Biochemist: The target is a tRNA-specific adenosine deaminase from Clostridiaceae.

Target sequence: MEEVLYDNYYMEARREALLALSKDEVPVGCVVVKDGEIIGRGHNMTETAADPSAHAEVIAIREAAKALGTWRLTGATLYVTLEPCLMCASLIKKSRIGKVVIGAIEPEEGAFGSVASISLLPPRGRQIEVVWLKDEFSGDLMTSYFKKLRSRR

Starting minibinder: RELKFESGTLRSIEDTSDENFVKITVEYYKFDDEDNYEDPFRSSYVSYDGKIEDEYFDIFINNILRFLARQEGFSEEEIEKVRKFLLQ

Here is the predicted structure of the unmutated complex.
């Protein structure tokens, strides 16, 4: 099996996804980086927190904003293991994040091109740079998780 | 590699520094922007198995084409020209 060399920050997002899996949560992880430092990190906690908005991105962005003392995350890069849904994509845009690095496609809810494309709105102003990493490991985590969840029925 | 239009320049940059590594970055720079145009459109696709024809690449390409069509007003002929350029 060939070794794959991902960005160290992206690998921290994958570690968060594995933490979520260990807690029987949807295995999605996220880190927010600015000026060479991780200023926020999170993983899915919707079941644990009883909070439908407790997605990896939401948690990481809230932590980053607190660390900076501002809601404006200008100059930050968000690394996430799974294509953000429309809720998270909208939050990413509102937060002034300029770059998103995405591991795996989310074909049913993904809002960076799959079912919607938040980065194409509005026509002027803040364009979000998107990097697709083609991380099949993170995609397989999602597939395996939902297969396991289905088998409990 | 570059493809020029009346409205700007489309640039495609490939990095194949490793036998199984492919990185493709596409940028679009408008001609009529002010000198302080901060960010061109930019998107990247990265493959660690050297294979390109996949669902990830399709989304990457389609996002670029949709941006050019909806945000930059490219005609269907221009979009097809870009599609061919990016897929070659």
């Amino acid at each position: 099996m060939e070794e794959v060399l991902y960005d160290n920050y992206y690998m921290e997002a994958r570690r968060e996804a594995l933490l979520a899996l260990s807690k029987d949560e949807v295995p999605v992880g996220c880190v927010v980086v600015k000026d060479g430092e991780i200023i926020g990190r999170g993983h899915n906690m919707t079941e644990t927190a009883a909070d439908p908005s407790a997605h990896a991105e939401v948690i990481a962005i809230r932590e980053a904003a607190k660390a900076l003392g501002t809601w404006r995350l200008t100059g930050a890069t968000l690394y996430v293991t799974l294509e953000p849904c429309l809720m998270c994509a909208s939050l990413i845009k509102k937060s002034r994040i300029g770059k998103v690095v995405i591991g795996a496609i989310e074909p049913e809810e993904g809002a960076f091109g799959s079912v919607a494309s938040i980065s194409l709105l509005p026509p002027r102003g803040r364009q979000i740079e998107v990097v697709w990493l083609k991380d099949e490991f993170s995609g397989d985590l999602m597939t395996s998780y939902f297969k396991k969840l289905r088998s409990r029925r | 590699r570059e493809l020029k239009f009346e409205s700007g320049t489309l640039r495609s940059i490939e990095d194949t520094s490793d036998e199984n590594f492919v990185k493709i970055t596409v940028e679009y720079y408008k001609f009529d922007d002010e000198d302080n145009y901060e960010d061109p459109f930019r998107s990247s696709y990265v493959s660690y198995d050297g294979k390109i024809e996949d669902e990830y690449f399709d989304i990457f390409i389609n996002n670029i084409l949709r941006f050019l069509a909806r945000q930059e007003g490219f005609s269907e002929e221009e979009i097809e020209k870009v599609r061919k350029f990016l897929l070659q």

Structural biologist: Every structure and binding outcome here is computed, not measured.

Biochemist: The first trial changes binder Asp39 to Glu, Ser43 to Ile and Asn63 to Glu. Asp39 has no stable contact, while Ser43 and Asn63 hydrogen-bond to the backbone of target Val130 and Phe112, respectively. Is this a worse binder than the starting design?

Structural biologist: No, it's predicted to bind better, and becomes the parent. Ile43, on the binder's fourth strand, packs against target Val130 and Trp132. Glu63, on its first helix, lies against target Phe112 and Gly113 and hydrogen-bonds to Ser117. Glu39 only grazes the target. Covering that hydrophobic patch with isoleucine plausibly helps, but no substitution can take sole credit.

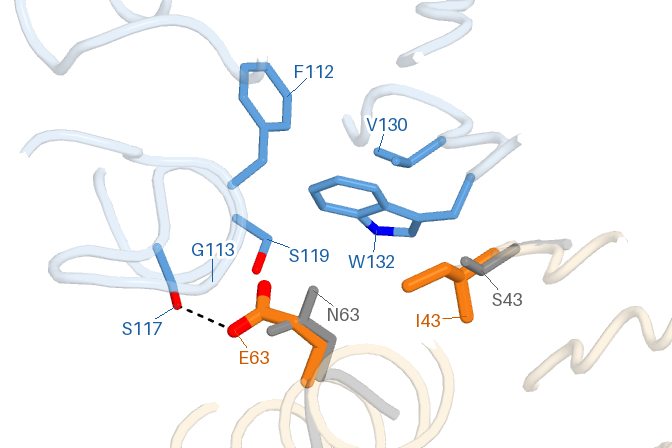
Binder Ser43 to Ile and Asn63 to Glu, with old side chains gray, new ones orange and target residues, including Phe112, Ser117, Val130 and Trp132, blue. The close-ups each come from a single predicted structure, whose polar contacts are dashed; only those that persist from model to model count as bonds in the text.

Biochemist: What's the likely effect of Glu6 to Pro, in a binder loop with no lasting target contact?

Structural biologist: Likely no real change in binding. Proline makes no contact either, and the loop apparently tolerates its rigidity. The parent stays.

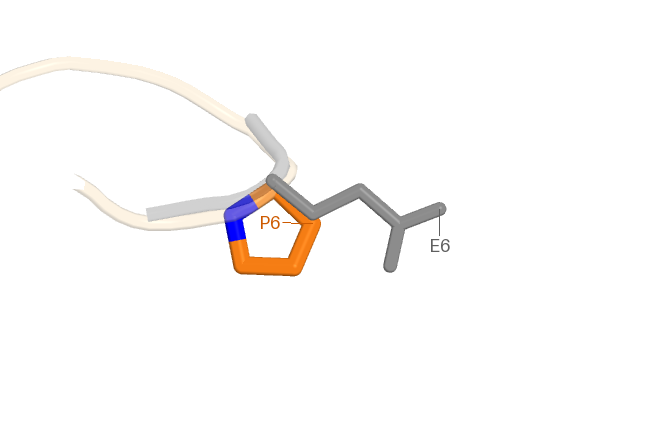
Binder Glu6 to Pro, with no target residue near enough to draw.

Biochemist: Next come Leu3 to Ile, Ile43 to Thr, Tyr48 to Lys and Lys51 to Glu. Leu3 is off the interface and Ile43 covers the hydrophobic patch. Tyr48 contacts target Leu5 and Tyr6, and Lys51 has a backbone hydrogen bond to target Lys134. Would dropping this variant mean missing a better binder?

Structural biologist: No, drop it; predicted binding declines sharply. No reliable bound arrangement emerges, so there are no new contacts to read. Losing hydrophobic packing at both 43 and 48 could be responsible.

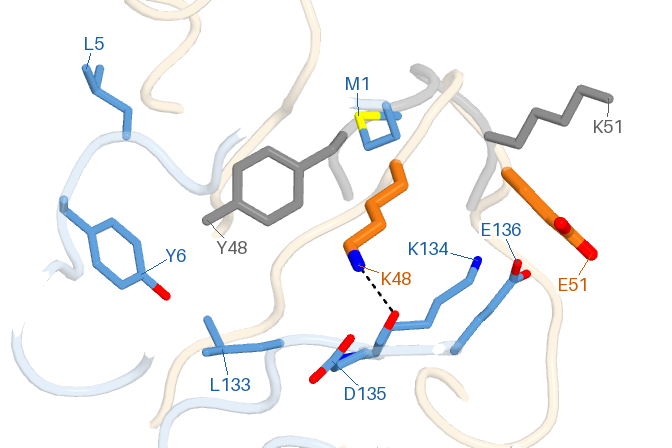
Binder Tyr48 to Lys and Lys51 to Glu, with target Leu5, Tyr6 and Lys134.

Biochemist: Phe31, on the binder's third strand, doesn't engage the target. How does Phe31 to Val look for binding?

Structural biologist: Unremarkable, with predicted binding essentially unchanged. Valine suits a strand and doesn't reach the target either. We keep the parent.

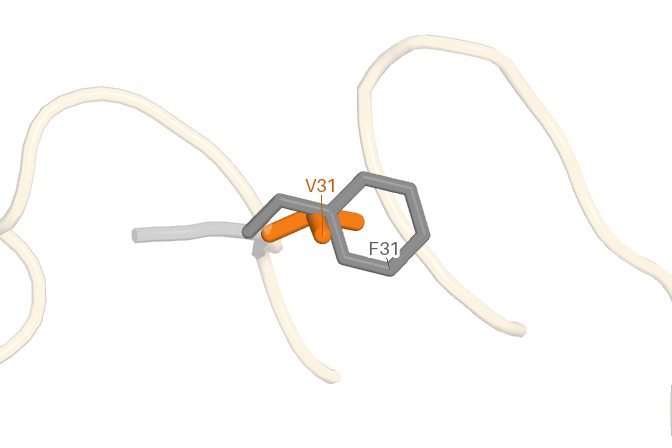
Binder Phe31 to Val, with no target residue close enough to show.

Biochemist: Take Arg42 to Ala, Ile43 to Leu, Glu63 to Tyr and Arg70 to Tyr. Arg42 forms a salt bridge with target Glu129, Arg70 rests on target Leu120, and Ile43 and Glu63 hold the contacts they gained earlier. Is this variant going to bind worse?

Structural biologist: Yes, far worse by prediction, with no dependable docking, so it's discarded. Alanine can't form the salt bridge, and tyrosine may be too bulky against target Gly113, but the causes can't be separated.

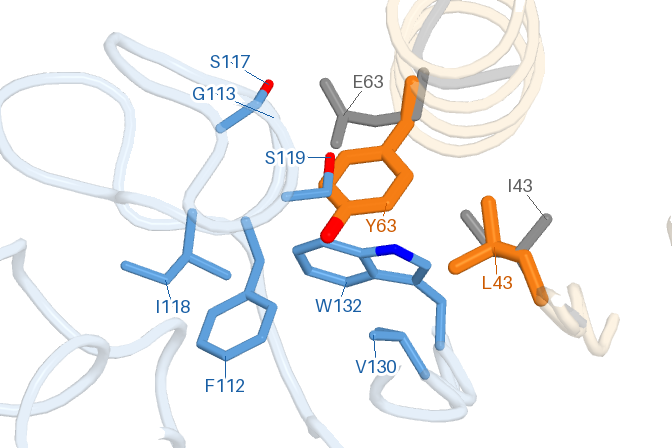
Binder Glu63 to Tyr and Ile43 to Leu, with target Phe112, Gly113, Val130 and Trp132.

Biochemist: Now Ser7 to Lys, Lys30 to Leu, Ile43 to Thr and Arg66 to Lys. The first two have no target partners. Ile43 sits on its patch, and Arg66 hydrogen-bonds to target Gly113's backbone and leans on Leu120. Is this a worse binder than the parent?

Structural biologist: Yes, it's expected to bind worse, and the parent stands. Lys7 and Leu30 make no contact. Lys66 still leans on target Leu120 but hydrogen-bonds to Ser117 instead. Thr43 trades its packing for a hydrogen bond to target Val130's backbone, much like the original serine. I suspect that lost hydrophobic cover.

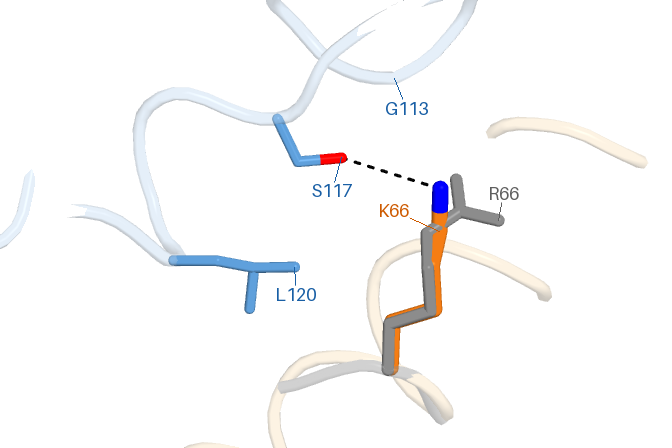
Binder Arg66 to Lys, with target Gly113, Ser117 and Leu120.

Biochemist: Tyr45, on the fourth strand, just brushes target Trp132 and Lys134. What's the likely effect of Tyr45 to Leu?

Structural biologist: Likely a gain in binding, and this becomes the parent. Leu45 packs against target Lys134, and binder Tyr56 gains a hydrogen bond to target Ile105's backbone. Binder Asp49 loses its salt bridge to Lys134, and Asp54 its packing there. Leucine probably fits the hydrocarbon stem of that lysine better than the ring does.

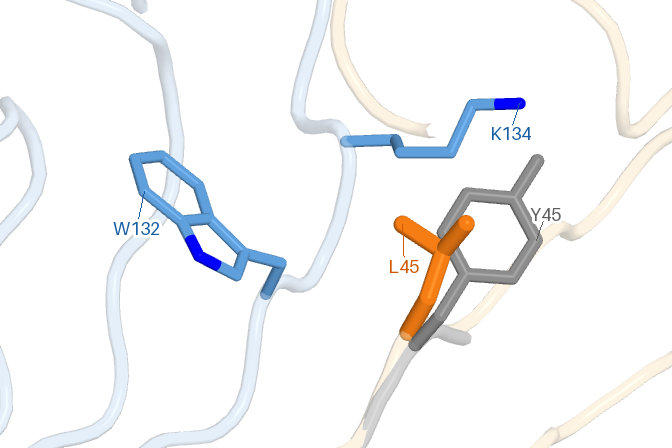
Binder Tyr45 to Leu, with target Trp132 and Lys134.

Biochemist: Another trial combines Ile43 to Gln, Tyr48 to Arg, Ile52 to Lys and Arg66 to Lys. Ile43 and Arg66 keep their earlier partners, Tyr48 rests on target Tyr6, and Ile52 skims target Lys134. If I leave it out, do I miss a better binder?

Structural biologist: No, leave it out; computed binding declines. Gln43 touches target Val130 but no longer Trp132. Arg48 shifts to target Glu2 and Val4, Lys52 makes no contact, and Lys66 again finds target Ser117. Binder Lys51 and Gln71 also lose hydrogen bonds. A polar residue at 43 again accompanies a decline, though never in isolation.

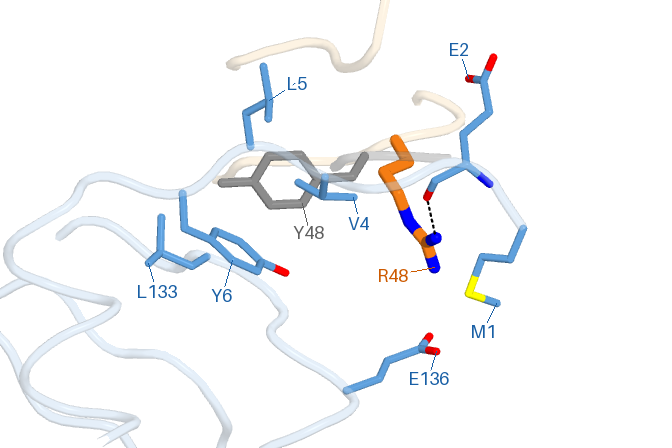
Binder Tyr48 to Arg, with target Glu2, Val4 and Tyr6.

Biochemist: How do Pro40 to Val, Arg66 to Lys and Ile79 to Val look? Pro40 grazes target Gln127, Arg66 contacts target Gly113 and Leu120, and Ile79, on the second helix, is off the interface.

Structural biologist: Unremarkable, with modelled binding about level, so the parent stays. Val40 still only grazes target Gln127, Val79 contacts nothing on the target, and Lys66 bonds to target Ser117. Binder Arg70 now sits near target Arg124, a like charge. Lys66 seems tolerable, which points to the other substitutions in the earlier declines.

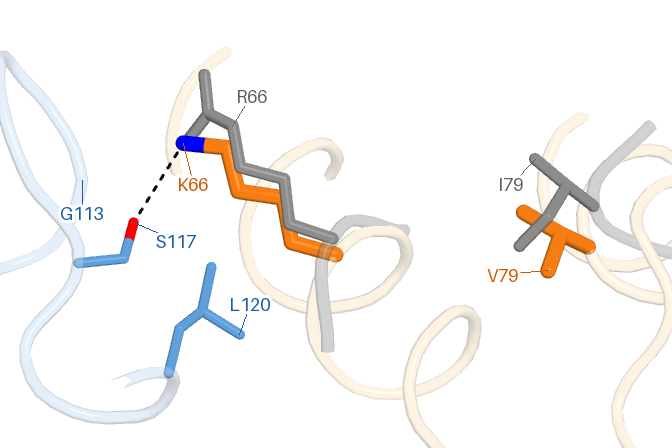
Binder Arg66 to Lys and Ile79 to Val, with target Gly113, Ser117 and Leu120.

Biochemist: Pro40 to Val and Arg66 to Lys return, now with Arg70 to Ile and Phe85 to Leu. Arg70 lies on target Leu120, and Phe85 has no target partner. Will this variant bind worse?

Structural biologist: No, better by prediction, and it's the new parent. Ile70 packs on target Leu120, Lys66 bonds to Ser117, and Leu85 stays off the interface. Val40 now makes a backbone hydrogen bond with target Gln127, while binder Phe41 and Phe67 gain packing on target Gln127 and Ser119, respectively. Comparison with the previous trial suggests Ile70 helps, keeping the hydrophobic contact without a positive charge near target Arg124. Positions 79 and 85 differ too, so that remains an inference.

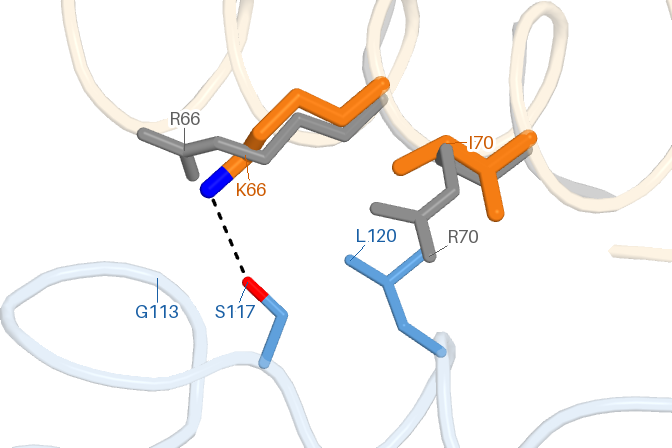
Binder Arg66 to Lys and Arg70 to Ile, with target Gly113, Ser117 and Leu120.

Biochemist: Consider Glu39 to Ala, Phe41 to Ile, Lys66 to Leu and Gln71 to Phe. Glu39 brushes target Arg126, Phe41 lies on Gln127, and Lys66 bonds to Ser117. Gln71 hydrogen-bonds to target Arg124 and the backbone of Ser119 and Leu120. Is this a worse binder than the parent?

Structural biologist: Yes, it's predicted to be much worse, with no credible complex, and is set aside. Leucine and phenylalanine side chains can't make those hydrogen bonds, which may leave polar target groups without partners.

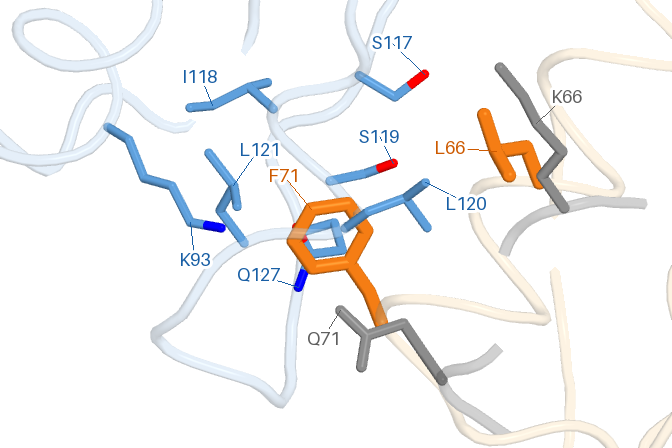
Binder Gln71 to Phe and Lys66 to Leu, overlaid on the parent's pose, with target Ser117, Ser119 and Leu120.

Biochemist: Ile59, on the first helix, nestles against target Ile105, Gly113, Ser114 and Trp132. What's the likely effect of Ile59 to Gln?

Structural biologist: Likely a large loss in binding, so we keep isoleucine. The variant has no trustworthy placement on the target. This substitution acts alone, and it probably forces a polar amide into a snug, largely hydrophobic site.

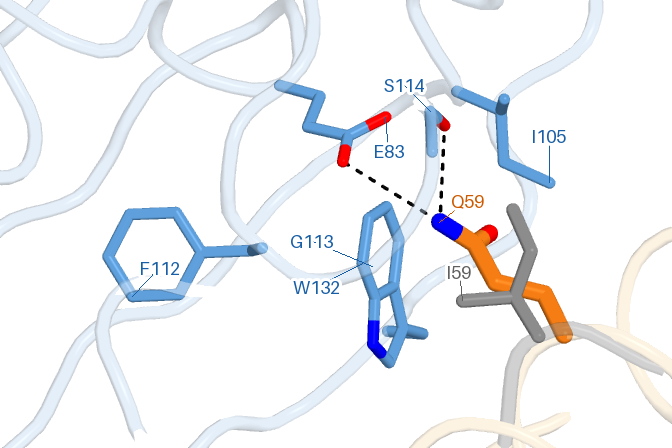
Binder Ile59 to Gln, with target Ile105, Gly113, Ser114 and Trp132.

Biochemist: Next are Ser47 to Ala, Asp49 to Lys, Asp54 to Ser and Glu63 to Gln. Ser47 skims target Lys134, Asp54 forms a salt bridge with it, and Asp49 is near the like-charged target Glu136. Glu63 packs on target Phe112 and Gly113 and bonds to Ser117 and Ser119. Would skipping this cost me a better binder?

Structural biologist: No, skip it; expected binding falls steeply, and no convincing complex forms. Any relief of repulsion at 49 is apparently outweighed, perhaps by losing the salt bridge or weakening the hydrogen bonds to the serines.

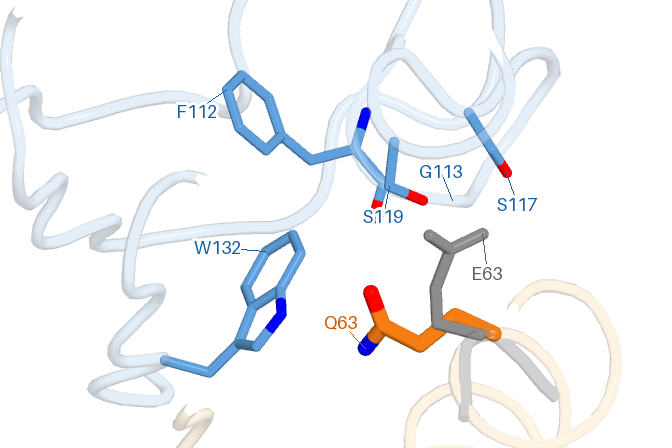
Binder Glu63 to Gln, superimposed on the parent's pose, with target Phe112, Gly113, Ser117 and Ser119.

Biochemist: How do Glu38 to Tyr, Glu39 to Asp and Asp54 to Gly look? Both glutamates lightly touch target Arg126, Glu38 also grazes Gly125, and Asp54 pairs with target Lys134.

Structural biologist: Poor; predicted binding deteriorates greatly, leaving the bound position uncertain, and the parent stays. As in the previous trial, Asp54 is gone. That implicates its salt bridge, although glycine might also loosen the loop and the other substitutions could contribute.

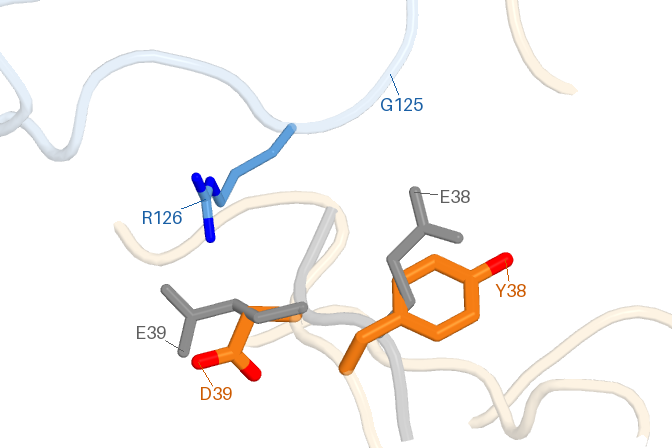
Binder Glu38 to Tyr and Glu39 to Asp, laid onto the parent's pose, with target Gly125 and Arg126.

Biochemist: Val40 has that backbone hydrogen bond with target Gln127. Is the Val40 to Tyr variant going to bind worse?

Structural biologist: Yes, far worse in the prediction, with no reliable binding mode, so valine stays. The contacts don't explain it, since tyrosine has the same backbone groups. Proline and valine are both accommodated, so the large ring may crowd the neighboring target loop.

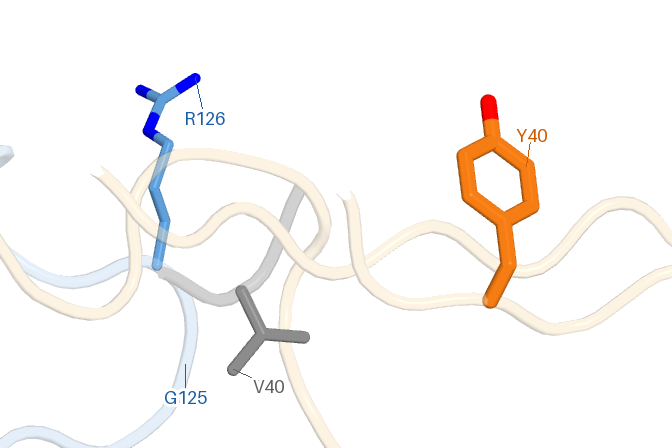
Binder Val40 to Tyr, placed on the parent's pose, with target Gly125 and Arg126.

Biochemist: Which design comes out best overall?

Structural biologist: The current parent, which has a confidently modelled interface and is predicted to bind far better than the start. It carries Asp39 to Glu, Pro40 to Val, Ser43 to Ile, Tyr45 to Leu, Asn63 to Glu, Arg66 to Lys, Arg70 to Ile and Phe85 to Leu.

Final sequence: RELKFESGTLRSIEDTSDENFVKITVEYYKFDDEDNYEEVFRISLVSYDGKIEDEYFDIFINEILKFLAIQEGFSEEEIEKVRKLLLQ

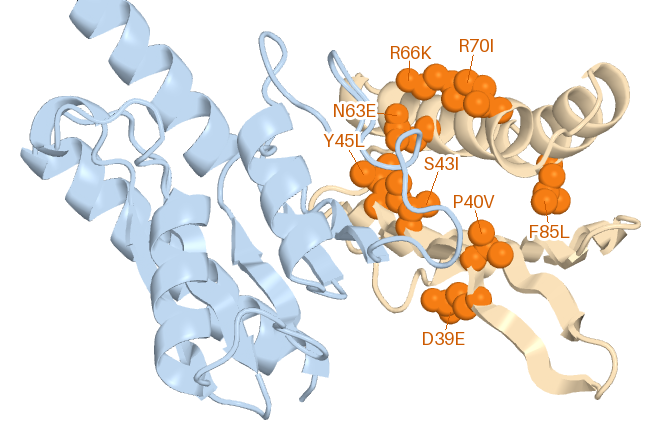
The whole final complex, with the target pale blue, the binder pale orange and side chains that differ from the start as orange spheres.

Biochemist: So what does this target want from a binder?

Structural biologist: The predictions favor a strand that pairs with the target's own, with binder Arg42, Ser44 and Val46 making backbone hydrogen bonds to target Val130 and Trp132, and a helix packed alongside. They favor aliphatic side chains at binder 43 and 59 around target Trp132, at 45 against Lys134, and probably at 70 against Leu120. Binder Tyr56 adds aromatic packing on target Ile105 and Trp132.

Around that core, they favor keeping the salt bridges from binder Arg42 to target Glu129 and from binder Asp54 to target Lys134. Binder Glu63, Lys66 and Gln71 supply hydrogen bonds to the target loop bearing Ser117 and Ser119.

Single substitutions give the firmest evidence: prefer leucine to tyrosine at 45, and avoid glutamine at 59 and tyrosine at 40. Combined substitutions argue more tentatively against polar residues at 43, removing either salt bridge, or replacing the helix's hydrogen-bonding side chains with hydrophobic ones.